A minibinder for the bS18 alanine N-acetyltransferase of Mycoplasmatota

The surface that the binder covers is built from strands, helical turns and loops, and it mixes aromatic side chains with charged and polar ones. It belongs to [ribosomal protein bS18]-alanine N-acetyltransferase from Mycoplasmatota, possibly a single domain of it. All structures and outcomes here are computed, not measured.

Target sequence: MIRKAIPNDIVHIVNLENKVFTQTLGETFLYDEFMLNPFSHYFVIEEHNQFIGYIGFRAFDENSEMMNFAIDPEHQHQGYGSKLLLFGLEHLNSLGVKTLVLEVRKSNKNAIEFYEKFGFIQSHIRKNYYEKEDAIVYIKEV

Starting binder, 66 residues: MSDELEREIERAIRRVRERYGDDFDDDDMRDVLRRFDSPRFVEKVSRNLDLLVREIEAHLARRERQ

The two are predicted to dock like this:
């Protein structure tokens, strides 16, 4: 159901990113992220051997940040995002992390609503963090 | 307000410039190095410039995604 991401997941992650983002990081970057970055923690959610989504974190000591979080559009609104986020938060807690930070586009009302539902609190605005758009910075105690 | 944090950040930026010149924007480097509000984090990544460059590249990639 939910497990640590492995290199074989990279093709599925890139395919999902092409559906939901304007650019993808590419296979080489993700391989290095999974295999060479000691701060990274990536997980996938799958069902019946079908890739559904992924979440990625960076963590150091008591602090963390969300790198990416996406659920395949064909599987959205079925609770997979909530399951994956709660799993990720529990994992960060097991590492001794106390805070998780993320950025979200100011225009992404669905993501804002989702994160606030899970207890993320708006901290500040980063102007032009995204191309031609501000980001809202959210913080959650883990 | 941590003078130690800011000193570690500036030291790390100088190391990157010595090896990579102007390949990376100072503001991007500062964003990465301030991420965890930790002089210890800055010191750890700056002792391994390949790791620091990877952190900068990840930061840039994240800003290009939605």
């Amino acid at each position: 159901m939910i497990r640590k991401a492995i290199p074989n997941d990279i093709v599925h992650i890139v395919n999902l990113e092409n559906k939901v983002f304007t650019q993808t990081l590419g296979e080489t970057f993700l391989y290095d992220e999974f295999m060479l970055n000691p701060f990274s923690h990536y997980f996938v959610i799958e069902e019946h051997n079908q890739f559904i989504g992924y979440i990625g974190f960076r963590a150091f000591d008591e602090n963390s940040e969300m790198m990416n979080f996406a659920i395949d559009p064909e599987h959205q609104h079925q609770g997979y995002g909530s399951k994956l986020l709660l799993f990720g938060l529990e994992h960060l807690n097991s590492l001794g992390v106390k805070t998780l930070v993320l950025e979200v586009r100011k225009s992404n009302k669905n993501a804002i609503e989702f994160y606030e539902k899970f207890g993320f609190i708006q901290s500040h605005i980063r102007k032009n963090y995204y191309e031609k758009e501000d980001a809202i910075v959210y913080i959650k105690e883990v | 307000m941590s003078d130690e944090l800011e000193r570690e950040i500036e030291r790390a930026i100088r190391r990157v410039r010595e090896r990579y010149g102007d390949d990376f924007d100072d503001d991007d480097m500062r964003d990465v190095l301030r991420r965890f509000d930790s002089p210890r984090f800055v010191e750890k990544v700056s002792r391994n410039l390949d790791l620091l460059v990877r952190e900068i590249e990840a930061h840039l990639a994240r800003r290009e995604r939605q």

1. The first mutant changes binder phenylalanine 36 to histidine, in a loop, and arginine 63 to tyrosine, in helix 4. The starting design has no reliable placement on the target, so the old contacts are unknown. Think of the pair as a predicted downgrade to binding. The mutant cannot be placed either, leaving the loss unexplained.

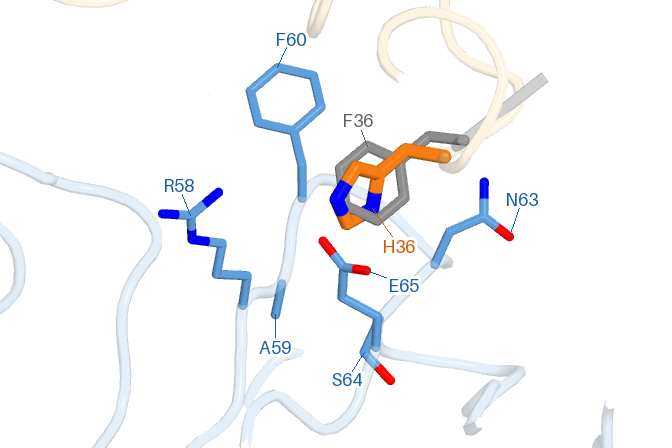
Phenylalanine 36 to histidine near target Arg58, Phe60 and Asn63, with the old side chain gray, the new one orange and the target's residues blue. The close-ups each come from a single predicted structure, whose polar contacts are dashed; only those that persist from model to model count as bonds in the text.

2. Arginine 40 to lysine alters a helix 3 residue whose partners are likewise unknown. The swap leaves the design about as good a binder in the prediction. It preserves the positive charge, and the pose stays uncertain.

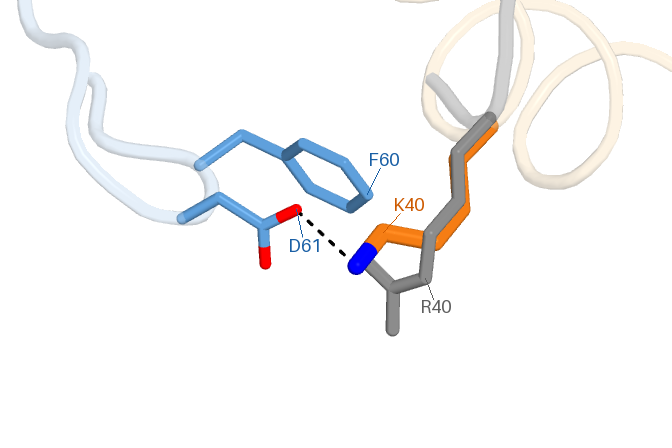
Arginine 40 to lysine near target Phe60 and Asp61.

3. Glutamate 57 to arginine reverses a charge in helix 4 of the still unplaced binder. With this swap, the binder is predicted to bind less tightly. No trustworthy pose emerges to show why, and the start remains the running best.

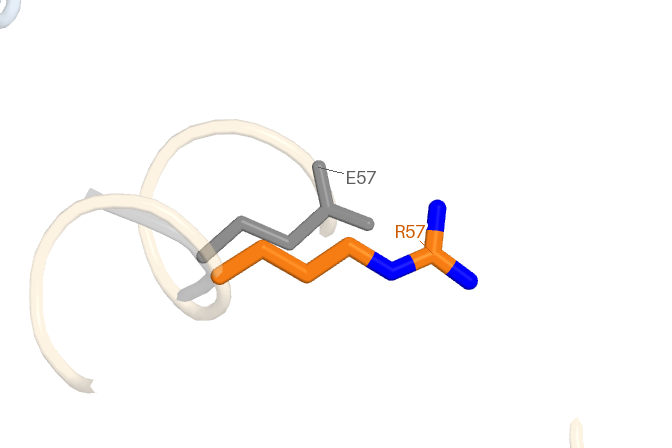
Glutamate 57 to arginine, with the old binder laid onto the new pose and no target residue near enough to draw.

4. Arginine 34 to leucine, in helix 2, comes with arginine 62 to lysine, in helix 4; neither arginine has assignable contacts. This mutant's predicted affinity is higher, and it becomes the running best. The binder now takes a definite pose, with its Lys62 forming salt bridges to target Glu65 and Glu103 and resting against Met67. Binder Leu34 makes no lasting contact. The lysine is the more visible candidate, but either swap could contribute.

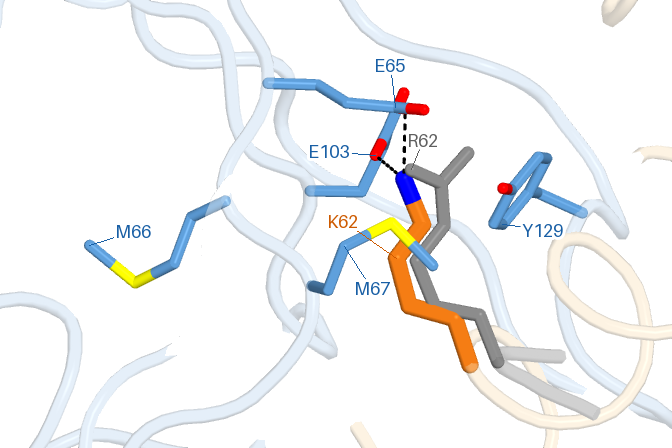
Arginine 62 to lysine near target Glu65, Met67 and Glu103.

5. Alanine 61 to leucine enlarges a helix 4 residue that only grazes target Leu25. With it, the binder is expected to rank alongside the running best, and the swap is not kept. The leucine reaches target Phe29 while binder Val45 leaves target Phe39, so gain and loss may cancel.

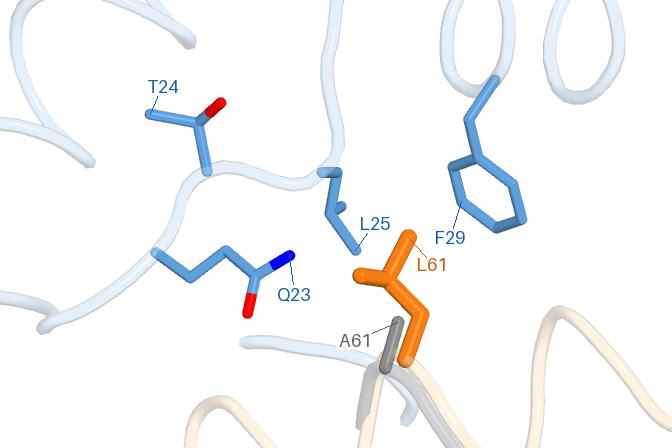
Alanine 61 to leucine near target Leu25 and Phe29.

6. Lysine 62 to glutamine neutralizes the side chain that pairs with target Glu65 and Glu103 and lies against Met67. In comparison to the running best, this mutant shows a large loss of computed affinity. Its pose becomes uncertain, suggesting that a shorter, uncharged amide is a poor substitute beside these acidic residues.

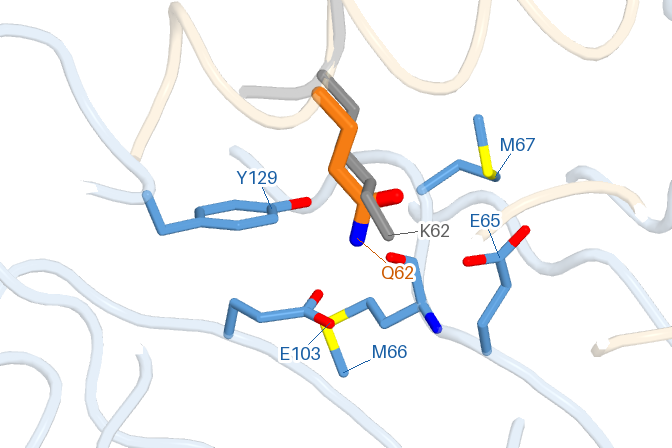
Lysine 62 to glutamine, laid onto the earlier pose near target Glu65, Met67 and Glu103.

7. Arginine 35 to alanine trims a helix 2 residue that also forms salt bridges with target Glu65 and Glu103, close to the like charge of target Arg126. Think of the swap as roughly neutral for predicted binding; it is not retained. Alanine makes no persistent contact, so the arginine's attractions may be offset by repulsion and the cost of shedding water.

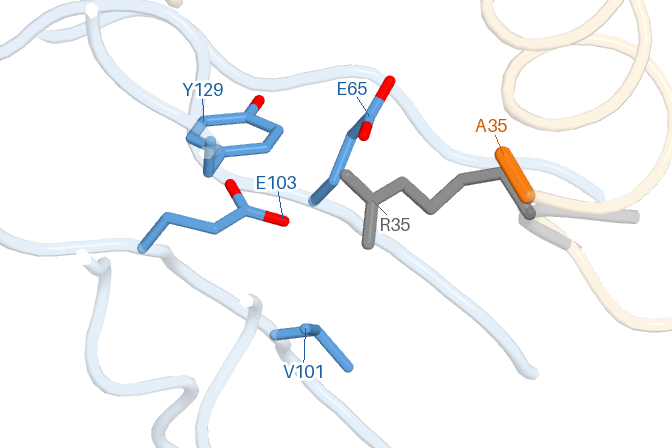
Arginine 35 to alanine near target Glu65, Val101 and Glu103.

8. Glutamate 55 to isoleucine replaces a helix 4 residue that hydrogen-bonds to target Asn37, leans on Phe39 and forms a salt bridge with Arg58. The swap leaves an about equally good binder in the model and is set aside. Isoleucine lies against target Phe39 and Arg58, with a backbone hydrogen bond to the latter. Binder Leu51 shifts from target Phe39 to Asn37, and binder Ser38 loses its hydrogen bond to target Asp61. Nonpolar packing seems only to repay the lost polar contacts.

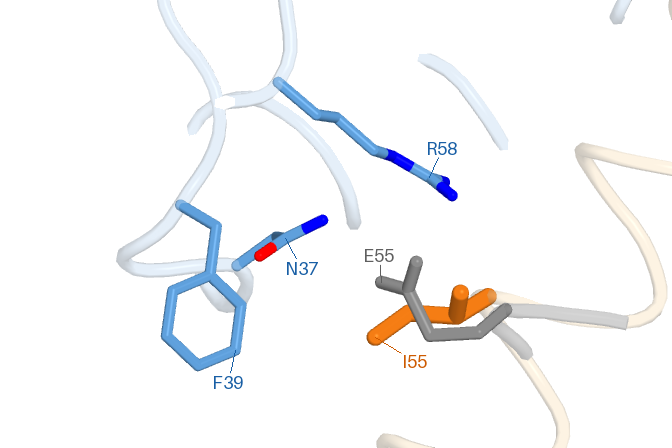
Glutamate 55 to isoleucine near target Asn37, Phe39 and Arg58.

9. Glutamate 55 to methionine replaces the same partner of target Asn37, Phe39 and Arg58. With this swap, the binder is predicted to bind far more tightly, and it becomes the running best. Methionine also meets target Phe39 and Arg58, with the same changes at binder Leu51 and Ser38, while binder Arg65 gains a backbone hydrogen bond to target Arg105. Since isoleucine brings no gain, hydrophobicity alone is an unlikely cause; a flexible, unbranched chain may fit better.

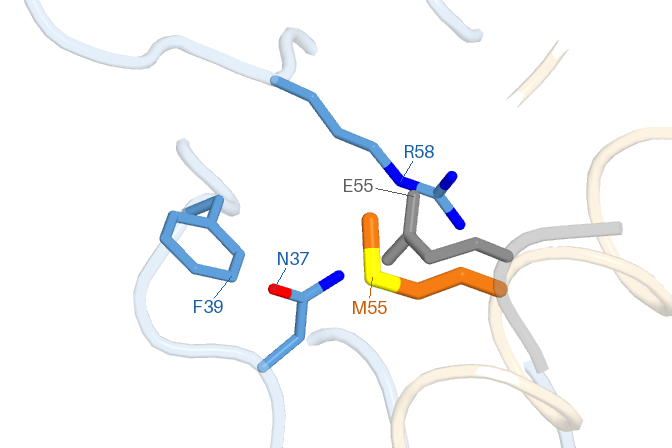
Glutamate 55 to methionine near target Asn37, Phe39 and Arg58.

10. Phenylalanine 41 to isoleucine removes a helix 3 ring that sits against target Phe39 and Phe60. The mutant's computed affinity is far lower than that of the running best. It has no dependable pose, perhaps because a smaller, branched side chain cannot span both target rings.

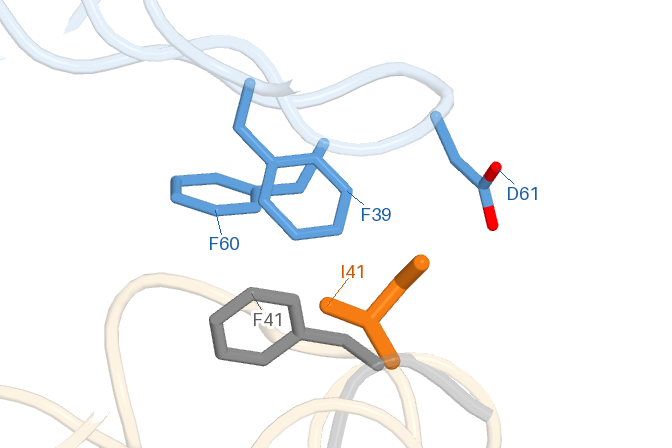
Phenylalanine 41 to isoleucine near target Phe39 and Phe60.

11. Glutamate 64 to histidine, in helix 4, accompanies arginine 65 to valine, in the following loop. The glutamate merely brushes target Thr22, Gln23 and Arg105. The arginine pairs with target Glu17, lies along Phe21 and Leu25, hydrogen-bonds to Asn68 and makes a backbone hydrogen bond to Arg105. With both swaps, the binder is expected to rank below the running best. Histidine makes only glancing contact and valine keeps only target Phe21, though binder Lys44 gains target Phe60. Losing the arginine's network is the likelier cause, but the swaps are not tested apart.

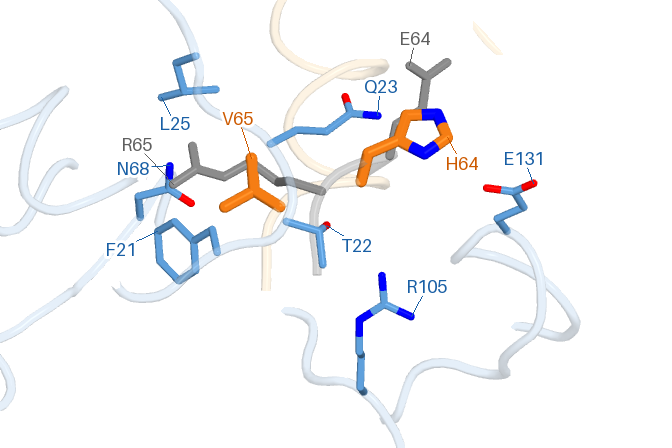
Glutamate 64 to histidine and arginine 65 to valine near target Phe21, Gln23, Asn68 and Arg105.

12. Arginine 63 to valine shortens a side chain that rests on target Tyr129 and Tyr130. In comparison to the running best, the mutant shows a large loss of predicted affinity. Valine reaches only Tyr129, and binder Lys62 parts from target Met67. Covering both tyrosines probably takes a longer side chain, and valine may also weaken the helix.

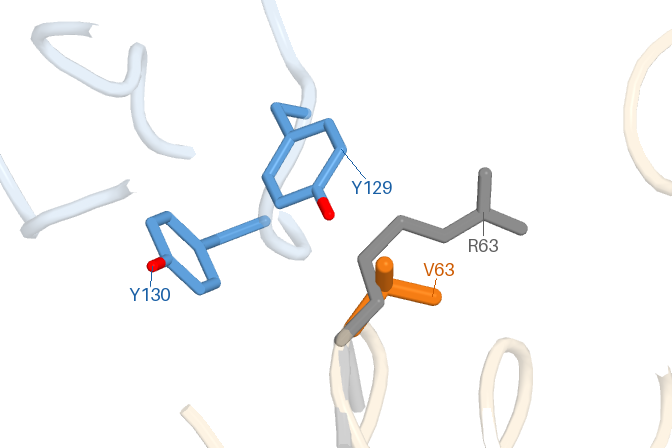
Arginine 63 to valine near target Tyr129 and Tyr130.

13. Lysine 62 to glutamate and arginine 63 to lysine alter the residues facing, respectively, target Glu65, Glu103 and Met67, and target Tyr129 and Tyr130. Think of the pair as a major downgrade to modelled binding. The binder can no longer be placed reliably. Repulsion between glutamates is plausible and fits the glutamine result, although position 63 may share the blame.

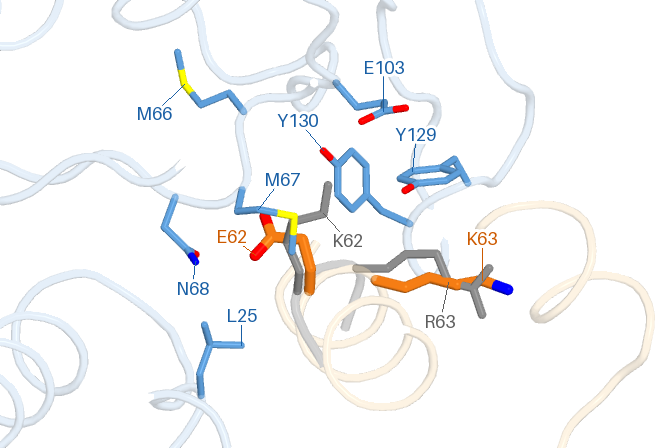
Lysine 62 to glutamate and arginine 63 to lysine, laid onto the earlier pose near target Met67, Glu103, Tyr129 and Tyr130.

14. Arginine 35 to methionine makes the helix 2 partner of target Glu65 and Glu103 nonpolar. The swap leaves a much weaker binder in the prediction. Methionine settles against target Arg58 and Glu65. Binder Val45 and Met55 lose target Phe39, and binder Ser38 loses target Phe60, while binder Leu51 regains Phe39 and binder Lys62 hydrogen-bonds to the backbone of target Met66. Because alanine is tolerated, albeit in an earlier design, this rearrangement is a likelier cause than the missing charge.

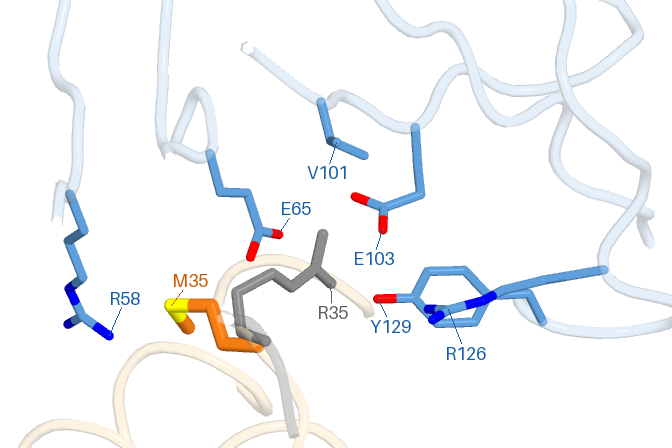
Arginine 35 to methionine near target Arg58, Glu65 and Glu103.

15. Phenylalanine 41 to arginine puts a charge where the binder's ring meets target Phe39 and Phe60. With it, the binder is predicted to bind far less tightly. The pose is again uncertain, as with isoleucine, suggesting that this site favors an aromatic ring.

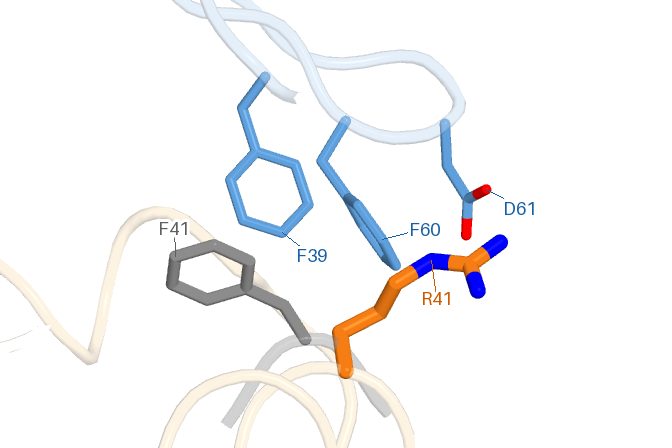
Phenylalanine 41 to arginine, laid onto the earlier pose near target Phe39 and Phe60.

16. Alanine 58 to valine adds bulk in helix 4, where the binder scarcely reaches target Leu25 and Arg58. The mutant's predicted affinity is far higher, and the swap is kept. Valine nestles against target Phe29 and Glu33. Binder Leu51 gains target Pro38, and binder Met55 gains target Asn37 and a backbone hydrogen bond to Arg58. Binder Lys62 loses both salt bridges, so better seating of the helix seems to outweigh them.

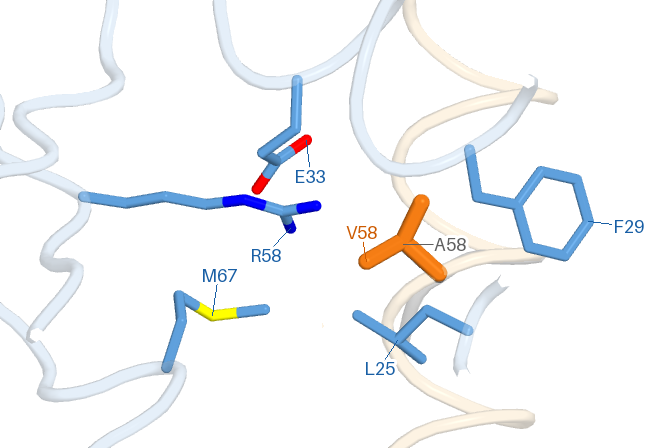
Alanine 58 to valine near target Leu25, Phe29 and Glu33.

The best design overall carries arginine 34 to leucine, glutamate 55 to methionine, alanine 58 to valine and arginine 62 to lysine. It is predicted to bind far better than the start, with a confidently modelled interface.

Final sequence: MSDELEREIERAIRRVRERYGDDFDDDDMRDVLLRFDSPRFVEKVSRNLDLLVRMIEVHLAKRERQ

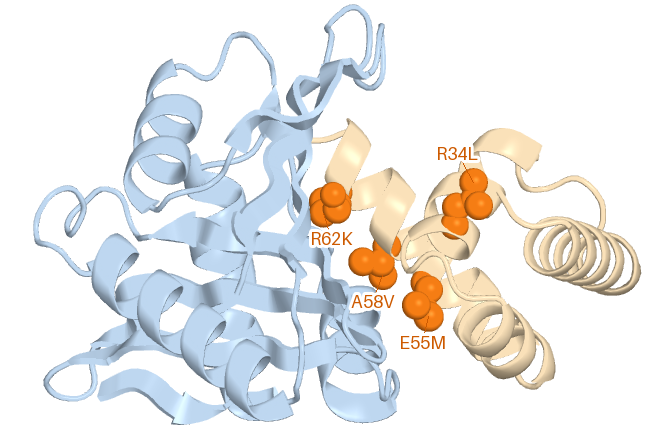
The whole final complex, with the target pale blue, the binder pale orange and side chains that differ from the start as orange spheres.

The predictions favor a binder that covers the target's aromatic residues with well-fitted side chains. Binder position 41 is best as phenylalanine against target Phe39 and Phe60, position 55 as flexible methionine against target Phe39 and Arg58, and position 58 as compact valine against target Phe29 and Glu33. Arginine is favored at binder position 63, across target Tyr129 and Tyr130, and probably at 65, where it reaches target Glu17 and Asn68. Lysine is preferred at binder position 62, near the target's acidic pair, although the final model retains only its contact with target Met67.

On the binder, the predictions argue against isoleucine or arginine at 41, glutamine and probably glutamate at 62, valine at 63 and methionine at 35. Added hydrophobicity alone, as with leucine at 61 or isoleucine at 55, brings no expected gain: the shape apparently has to suit the site.